Substitutions in a nanobody directed against a bacterial methionine sulfoxide reductase

The target is a bacterial peptide-methionine (R)-S-oxide reductase.

Target sequence: MKKDKEYWKKNLDKMSYEVLRNAATEMPFSGKYNMFFDNGLYKCKGCGNVLFDSKSKFDSGCGWPSFDECIKGSIIYKEDNSLNRKRTEILCSNCDGHLGHVFDDGPTETGLRYCVNSASLNFKKD

Starting nanobody, numbered sequentially rather than by an antibody scheme: DVQLQESGGGLVQAGGSLRLSCAASGSTDFILLMGWWRQAPGKEREFVARISRGGRAKLADSVKGRFTISIDSAENTLALQMNRLKPEDTAVYYCFAANSGRYWGQGTQVTVSS

Co-folded model of the target and the binder:
């Protein structure tokens, strides 16, 4: 999905725009989905692509929504060397919106922790 | 879409060694983590070892000091070196990969005779 900057500014609130298009990170413990565990699906706030199932969500204590698995094909991975760290950035596969990062310190079967900004997500209840 | 193929299983006497291999093929660009799980008859599948794309390994307590996990030169081939094998290590060993989903191999039988 390709859209210009004016489309995103018009269709997103300021925080979601900064996260999805400029790779900003919301303040820890500030996002509405941080301690939210209702059953449903998490979609990209920019384009509606389904990214995570609530069944994969867990409380990491890190201050951001955390998932141990994504919907197959929904995520693009990129190396991120910012902040003198090697991290793996995660992006929406449909619109390239920045979501956050994935780490190998997960506590569940996958060993993974997708650390995602609430501002990049919309929840759809089952 | 990732396919996993295990090899190297077999029959070995207690105290012996085996080396398992797992070849990954298909869409392997960003496999974030690979590992081994095992399942003995009538038991739940249990974690054995994992290694992330950055090289950090984790092993179950029951195999620490005896098993070593590594990724070979192609980075698409996972290995499990199993030393000082015990009858309790007898199980089907499954290769596992995680990225945008979970992928399992078909399993390879390891049998340790007393």
């Amino acid at each position: 999905m390709k859209k210009d900057k004016e489309y995103w500014k018009k269709n997103l609130d300021k925080m979601s725009y900064e996260v999805l298009r400029n790779a900003a990170t919301e303040m820890p413990f500030s996002g509405k989905y941080n301690m939210f565990f209702d059953n449903g699906l998490y979609k990209c706030k920019g384009c509606g692509n389904v990214l995570f199932d609530s069944k994969s969500k867990f409380d990491s204590g890190c201050g951001w929504p955390s998932f141990d698995e994504c919907i197959k094909g929904s995520i693009i991975y990129k190396e991120d060397n910012s902040l003198n760290r090697k991290r793996t950035e995660i992006l929406c596969s449909n619109c390239d919106g920045h979501l956050g990062h994935v780490f190998d310190d997960g506590p569940t079967e996958t060993g993974l922790r997708y650390c995602v900004n609430s501002a990049s997500l919309n929840f759809k209840k089952d | 879409d990732v396919q996993l193929q295990e090899s190297g299983g077999g029959l070995v006497q207690a105290g012996g060694s085996l080396r398992l291999s797992c070849a990954a093929s298909g869409s392997t660009d960003f496999i974030l983590l690979m590992g081994w799980w095992r399942q003995a008859p009538g038991k739940e599948r249990e974690f054995v070892a994992r290694i992330s794309r950055g090289g950090r390994a984790k092993l179950a307590d029951s195999v620490k000091g005896r098993f070593t996990i590594s990724i070979d030169s192609a980075e698409n081939t996972l290995a499990l070196q199993m030393n000082r094998l015990k009858p309790e290590d007898t199980a089907v060993y499954y290769c596992f990969a995680a990225n945008s989903g979970r992928y399992w191999g078909q399993g390879t039988q390891v049998t340790v005779s007393s």

All structures and binding changes described here are computed predictions, not measurements.

Design 1. The binder receives tyrosine in place of both Phe30 (CDR1) and Ala98 (CDR3), and leucine in place of Asn99 (CDR3). Originally, Phe30 rests against target Tyr77, Ala98 meets target Leu112, and the Asn99 backbone hydrogen-bonds to target Tyr114. This binder is predicted to bind more weakly than the starting design, which remains the incumbent. The tyrosines add hydrogen bonds to the backbone of target Glu79 and Cys70, but binder Leu33, Trp37 and Phe96 lose contacts along target Glu109 to Gly111. The added bulk may shift the binder.

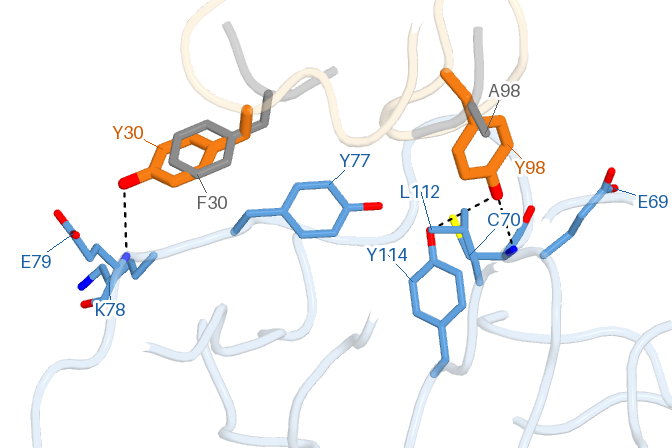
Tyrosine in place of binder Ala98 and Phe30, near target Glu69, Tyr77 and Tyr114, with old side chains gray, new ones orange and target residues blue. These views use one predicted model apiece and draw its polar contacts as dashes; the description keeps to bonds found in a majority of the models.

Design 2. Leucine in place of binder Asn99, whose backbone bonds to target Tyr114, is now the only substitution. If it were made, binding would probably be severely compromised. No reliable docking emerges. Leucine has the same backbone groups, so the loss may instead reflect a need for asparagine's small, polar side chain in shaping the loop. The tyrosines of design 1 apparently offset part of this cost.

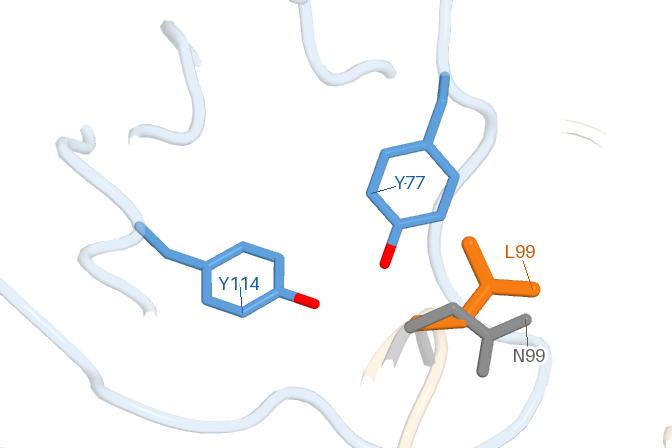
Leucine in place of binder Asn99, with target Tyr77 and Tyr114.

Design 3. CDR3 carries aspartate in place of Tyr103, which only grazes target Lys72. The modelled complex is less tight than the incumbent's, and its geometry is uncertain. So marginal a contact explains little. One possibility is that a negative charge is unwelcome beside binder Arg102, which pairs with the acidic target residues Asp68, Glu69 and Glu109.

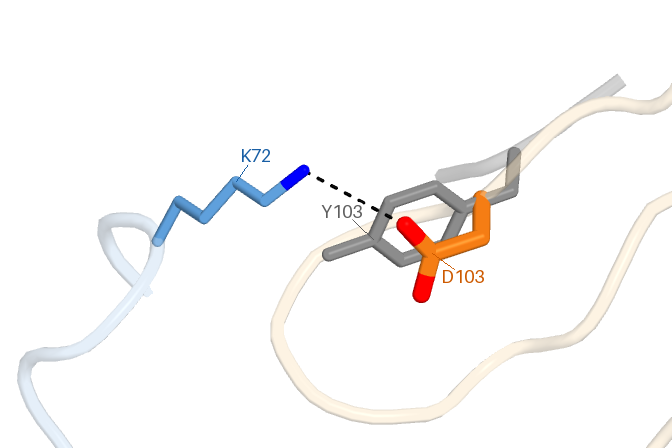
Aspartate in place of binder Tyr103, with target Lys72.

Design 4. CDR2 carries lysine in place of Ser52, which touches and hydrogen-bonds to target Asp104. This binder is expected to bind far more weakly than the incumbent. The model cannot place it with confidence. Although lysine complements aspartate in charge, its long side chain probably does not fit where serine already reaches the target.

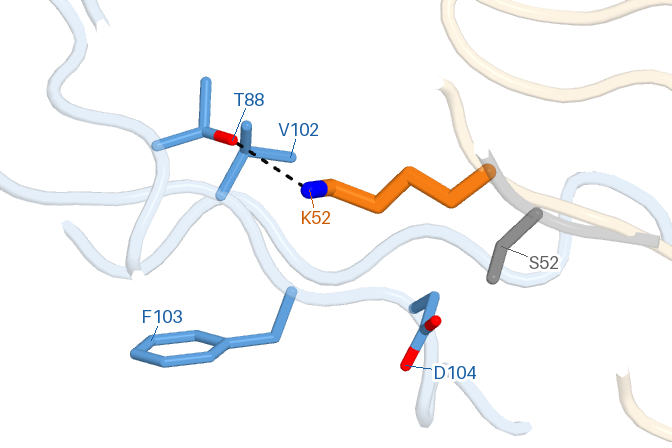
Lysine in place of binder Ser52, with target Val102, Phe103 and Asp104.

Design 5. The binder has arginine in place of Leu32 (CDR1), isoleucine in place of Ala98 and leucine in place of Tyr103. Leu32 lies on target Tyr77, Val102 and Leu112, Ala98 also meets Leu112, and Tyr103 brushes target Lys72. With these substitutions, binding would probably be greatly impaired. No dependable arrangement is found. A long, charged side chain on a largely nonpolar patch is a plausible cause, but the three effects cannot be separated.

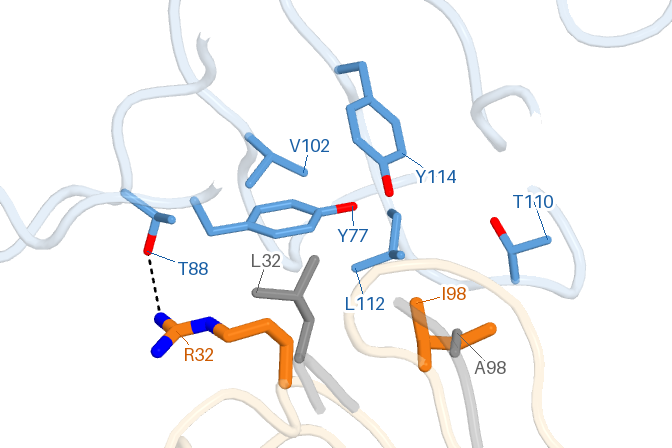
Arginine in place of binder Leu32 and isoleucine in place of Ala98, with target Tyr77, Val102 and Leu112.

Design 6. CDR3 carries arginine in place of Ser100, which sits against target Lys72 and hydrogen-bonds to target Tyr77. The complex is predicted to be much less tight than the incumbent's, with no well-defined binding mode. Arginine probably crowds a close-fitting site, and it also brings a positive charge next to the target's lysine.

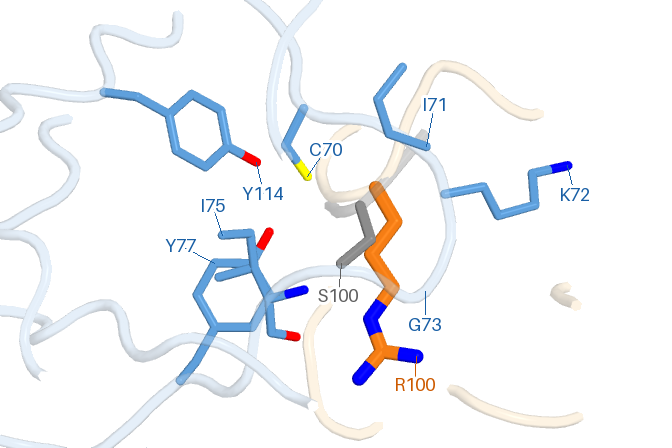
Arginine in place of binder Ser100, laid onto the incumbent's pose, with target Lys72, Gly73 and Tyr77.

Design 7. The binder has alanine in place of Ser52, the hydrogen-bonding partner of target Asp104. This binder is predicted to bind more strongly than the incumbent and succeeds it. Alanine still touches Asp104 but cannot form the side-chain bond, so the contacts do not explain the gain. Taken with design 4, the result suggests that small size matters more here than a hydroxyl.

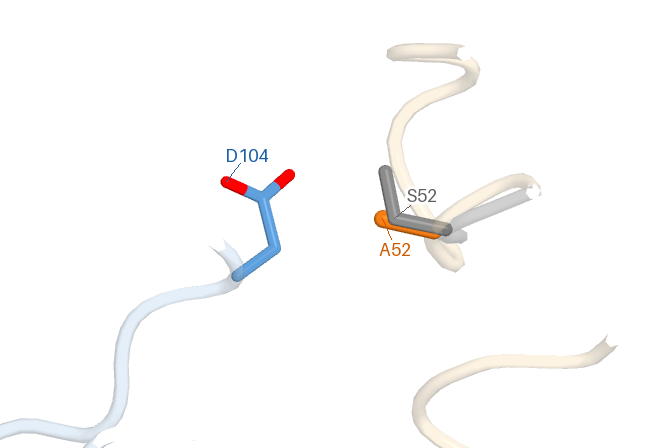
Alanine in place of binder Ser52, with target Asp104.

Design 8. On the Ala52 incumbent, lysine stands in place of Asn99, whose backbone bonds to target Tyr114. Binding would probably be heavily compromised. Lys99 loses that bond and scarcely reaches target Tyr77. Binder Phe30 and Ser100 gain contacts, but binder Asp1 loses a salt bridge to target Lys72, and binder Arg50 and Phe96 lose contacts with target Asp104 and Glu109, respectively. As with leucine, a larger side chain may disturb how CDR3 sits.

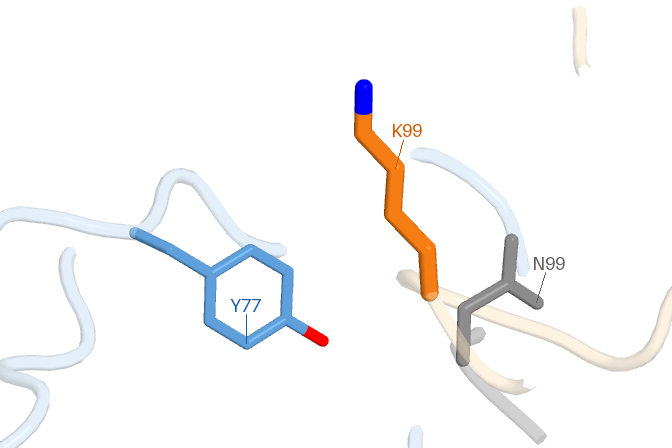
Lysine in place of binder Asn99, with target Tyr77.

Design 9. The binder has alanine in place of Leu32, leucine in place of Arg56 (CDR2) and lysine in place of Gly101 (CDR3). Leu32 covers target Tyr77, Val102 and Leu112, Arg56 forms a salt bridge with target Asp104, and Gly101 skims target Glu69. The computed complex is far less tight than the incumbent's, and the binder's position is unresolved. Lost packing at position 32 or the loss of a flexible glycine could contribute, though no substitution is isolated.

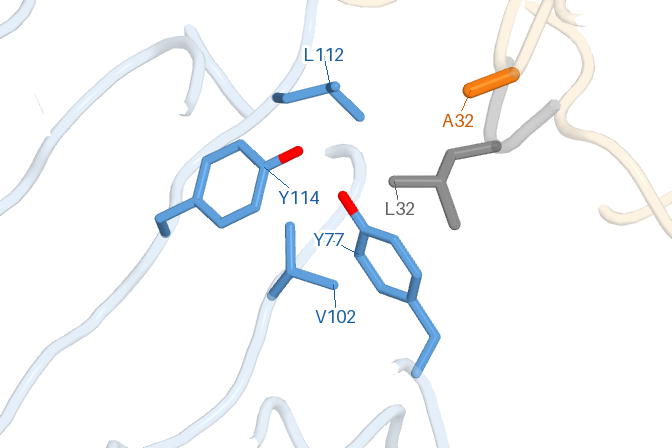
Alanine in place of binder Leu32, with target Tyr77, Val102 and Leu112.

Design 10. The binder has leucine in place of Phe30, isoleucine in place of Arg56 and aspartate in place of Asn99. The original residues contact target Tyr77, Asp104 and Tyr114, respectively. This binder is predicted to bind much more weakly than the incumbent. It has no convincing docked structure. Aspartate nearly matches asparagine in shape, so its charge may be at fault, but the loss of the aromatic ring at position 30 is also a candidate.

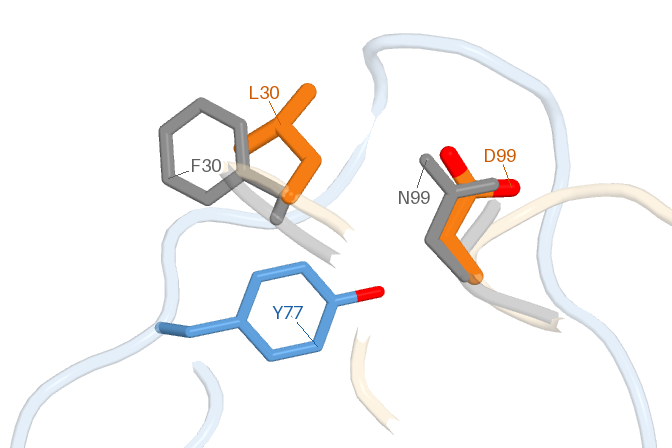
Aspartate in place of binder Asn99 and leucine in place of Phe30, with target Tyr77.

Design 11. The binder has aspartate in place of Phe30, phenylalanine in place of Leu33 (CDR1) and valine in place of Tyr103. Phe30 leans on target Tyr77, Leu33 meets target Gly111 and Leu112, and Tyr103 lightly touches target Lys72. If these substitutions were made, binding would probably suffer greatly. The model yields no trustworthy complex. Aspartate is a poor partner for an aromatic face, and phenylalanine may be too bulky against the target loop, but neither is tested alone.

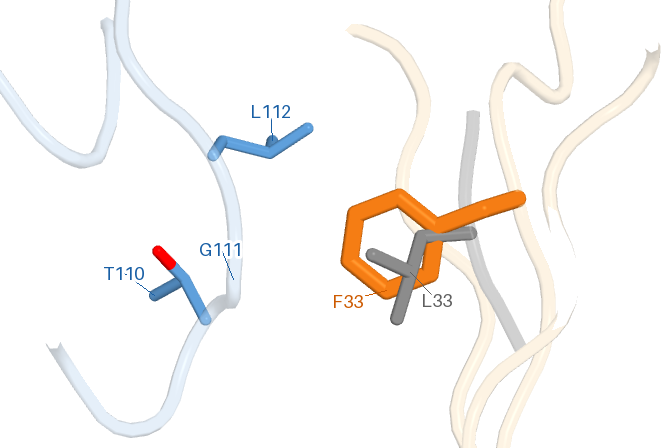
Phenylalanine in place of binder Leu33, with target Thr110, Gly111 and Leu112.

Design 12. The binder has leucine in place of Phe30, isoleucine in place of Leu32 and methionine in place of Tyr103. Both original CDR1 residues contact target Tyr77, with Leu32 also reaching target Val102 and Leu112, while Tyr103 is at the fringe of target Lys72. The complex is expected to be far less tight than the incumbent's. Its orientation is again undetermined. All three new side chains are hydrophobic, which suggests that shape matters as well as nonpolar character.

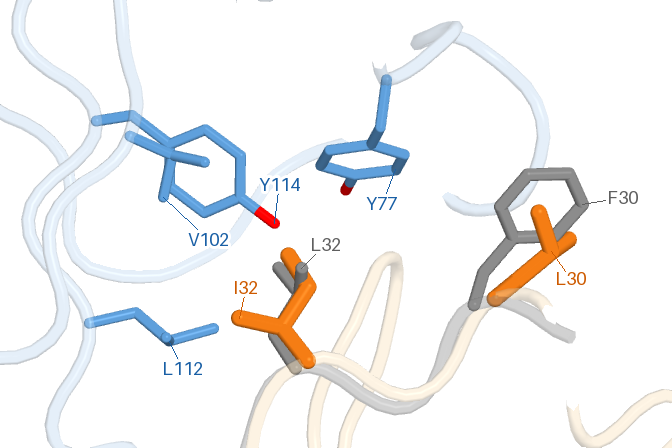
Isoleucine in place of binder Leu32 and leucine in place of Phe30, with target Tyr77, Val102 and Leu112.

Design 13. CDR2 carries isoleucine in place of Ala57, which has no consistent contact with the target. This binder is predicted to bind about as strongly as the incumbent, which is retained. Isoleucine makes no lasting contact either, so the position probably lies outside the interface.

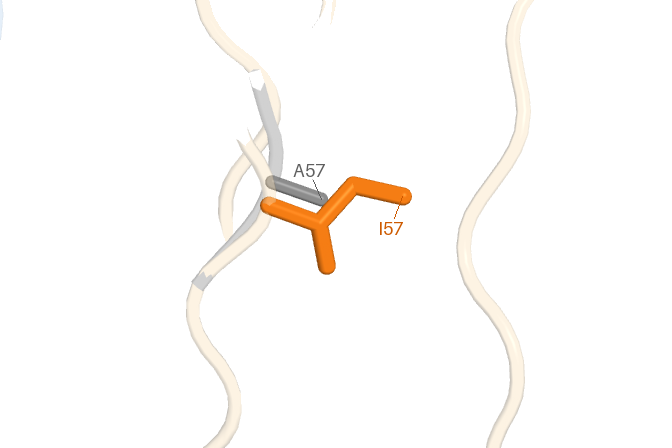
Isoleucine in place of binder Ala57, with no target residue close enough to be drawn.

Design 14. The binder has valine in place of Leu33, serine back in place of Ala52, and isoleucine in place of Ala98. Leu33 touches target Gly111 and Leu112, Ala52 touches target Asp104, and Ala98 touches target Thr110 and Leu112. Binding would probably be improved, and this design becomes the incumbent. Val33 keeps only Leu112, Ile98 rests on Thr110, and Ser52 regains its hydrogen bond. Binder Arg50 moves from target Asp104 to Glu109 and Thr110, and binder Phe30 reaches target Lys78, while binder Asp1 and Phe96 lose contacts. Trimming position 33 while enlarging position 98 may improve the fit to this loop, but the gain belongs to the set.

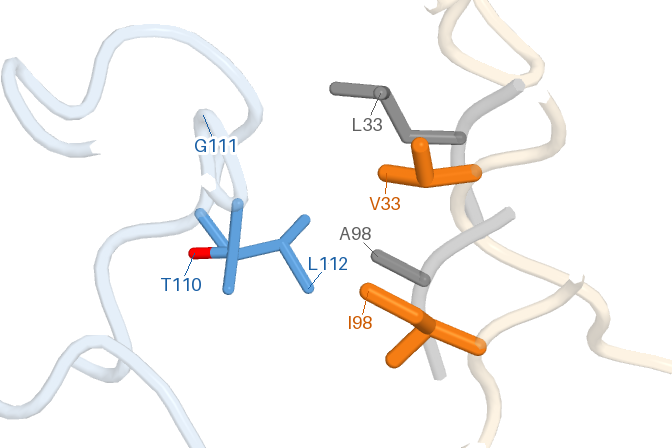
Valine in place of binder Leu33 and isoleucine in place of Ala98, with target Thr110, Gly111 and Leu112.

Design 15. The new incumbent receives asparagine in place of Arg56, which grips target Asp104 through packing, a salt bridge and a hydrogen bond to its backbone. The modelled complex is about as tight as the incumbent's, and Arg56 is kept. Asn56 makes just a hydrogen bond to Asp104. The salt bridge therefore seems dispensable, perhaps because water competes for both charges.

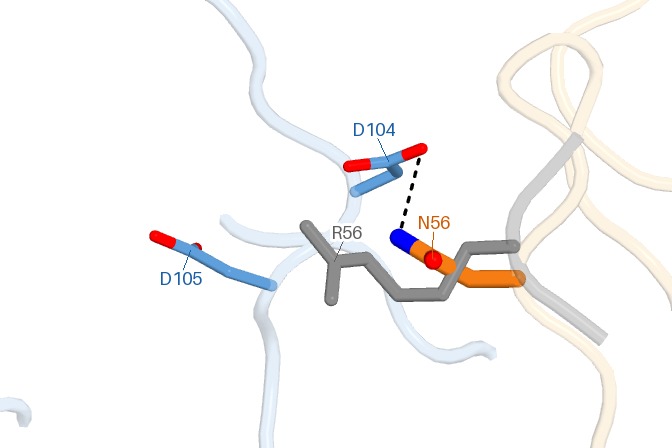
Asparagine in place of binder Arg56, with target Asp104 and Asp105.

Design 16. CDR1 carries glutamine in place of Leu32, which lies against target Tyr77, Val102 and Leu112. This binder is predicted to bind far more strongly than the incumbent and replaces it. Gln32 keeps Tyr77 and Leu112 but leaves Val102. In CDR3, the Arg102 backbone gains a hydrogen bond to target Lys72, and Asn99 loses its bond to target Tyr114. These contacts do not readily explain so large a gain. Glutamine's slimmer, flexible chain may preserve packing while allowing CDR3 to settle differently.

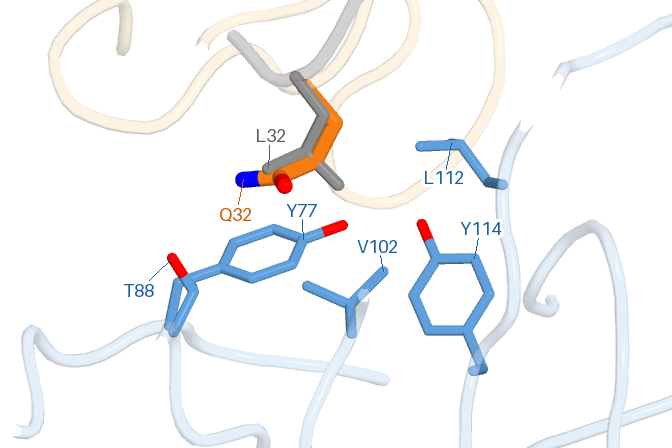
Glutamine in place of binder Leu32, with target Tyr77, Val102 and Leu112.

Design 17. The Gln32 incumbent receives glutamine in place of Phe30, glycine in place of Ser52 and leucine in place of Arg56. Phe30 now spans target Tyr77, Lys78, Glu79 and Thr88, while Ser52 and Arg56 both hold target Asp104. With these substitutions, binding would probably be severely weakened. Gln30 contacts only Tyr77, bonding to its backbone, Gly52 hardly reaches Asp104, and Leu56 lies against target Asp104 and Asp105. CDR2 gains hydrogen bonds, but binder Ser100 and Arg102 lose bonds to target Lys72 to Ser74. Losing the broad aromatic contact and loosening CDR3 may both contribute.

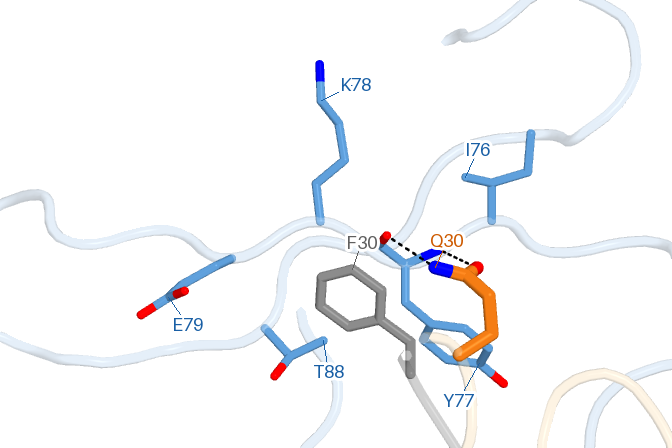
Glutamine in place of binder Phe30, with target Tyr77, Lys78, Glu79 and Thr88.

Design 18. The binder has glutamine in place of Arg56, the salt-bridge partner of target Asp104. The complex is predicted to be about as tight as the incumbent's, which is retained. Gln56 simply rests against Asp104 without a polar bond. Together with design 15, this suggests that position 56 does not need a charge.

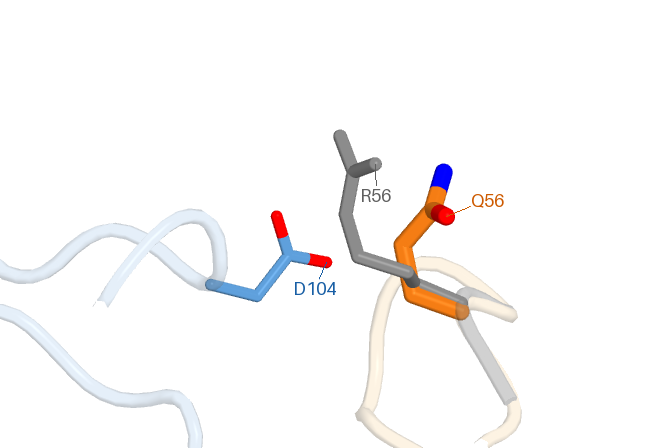
Glutamine in place of binder Arg56, with target Asp104.

The best binder overall is design 16, which is predicted to bind far more strongly than the starting nanobody and has a confidently modelled interface. It carries glutamine in place of Leu32, valine in place of Leu33 and isoleucine in place of Ala98.

Final sequence: DVQLQESGGGLVQAGGSLRLSCAASGSTDFIQVMGWWRQAPGKEREFVARISRGGRAKLADSVKGRFTISIDSAENTLALQMNRLKPEDTAVYYCFAINSGRYWGQGTQVTVSS

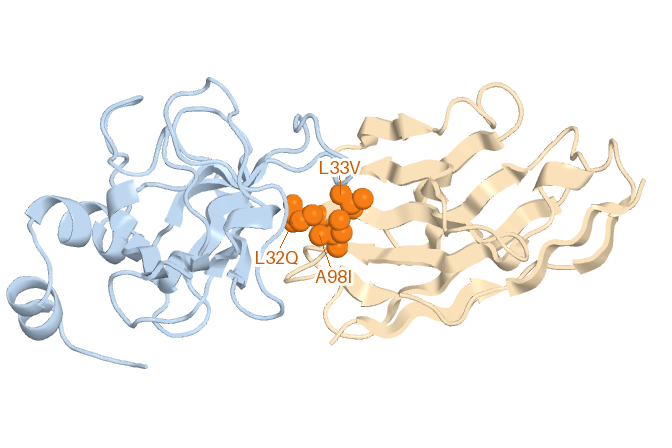
The whole final complex, with the target pale blue, the binder pale orange and side chains that differ from the start as orange spheres.

The predictions favor a binder that covers target Tyr77 and Leu112 with closely fitting side chains. Glutamine at binder position 32 touches both and gives the largest predicted gain from a single substitution. Phenylalanine at position 30 spreads over the target's Tyr77 strand, and every design replacing it fares worse, although always with other substitutions present. Valine at 33 and isoleucine at 98 are favored together against target Thr110 and Leu112.

In CDR3, the predictions favor small polar residues: Asn99, whose backbone bonds to target Tyr77 in the final complex, and Ser100, which bonds to the backbone of target Gly73 to Ile75. Binder Arg102, never varied, pairs with target Glu69 and Glu109, and binder Tyr103 rests on target Lys72. Facing target Asp104, binder position 52 suits serine or alanine, while position 56 accepts arginine, asparagine or glutamine. The clearest substitutions to avoid in the binder are lysine at 52, leucine or lysine at 99, arginine at 100 and aspartate at 103.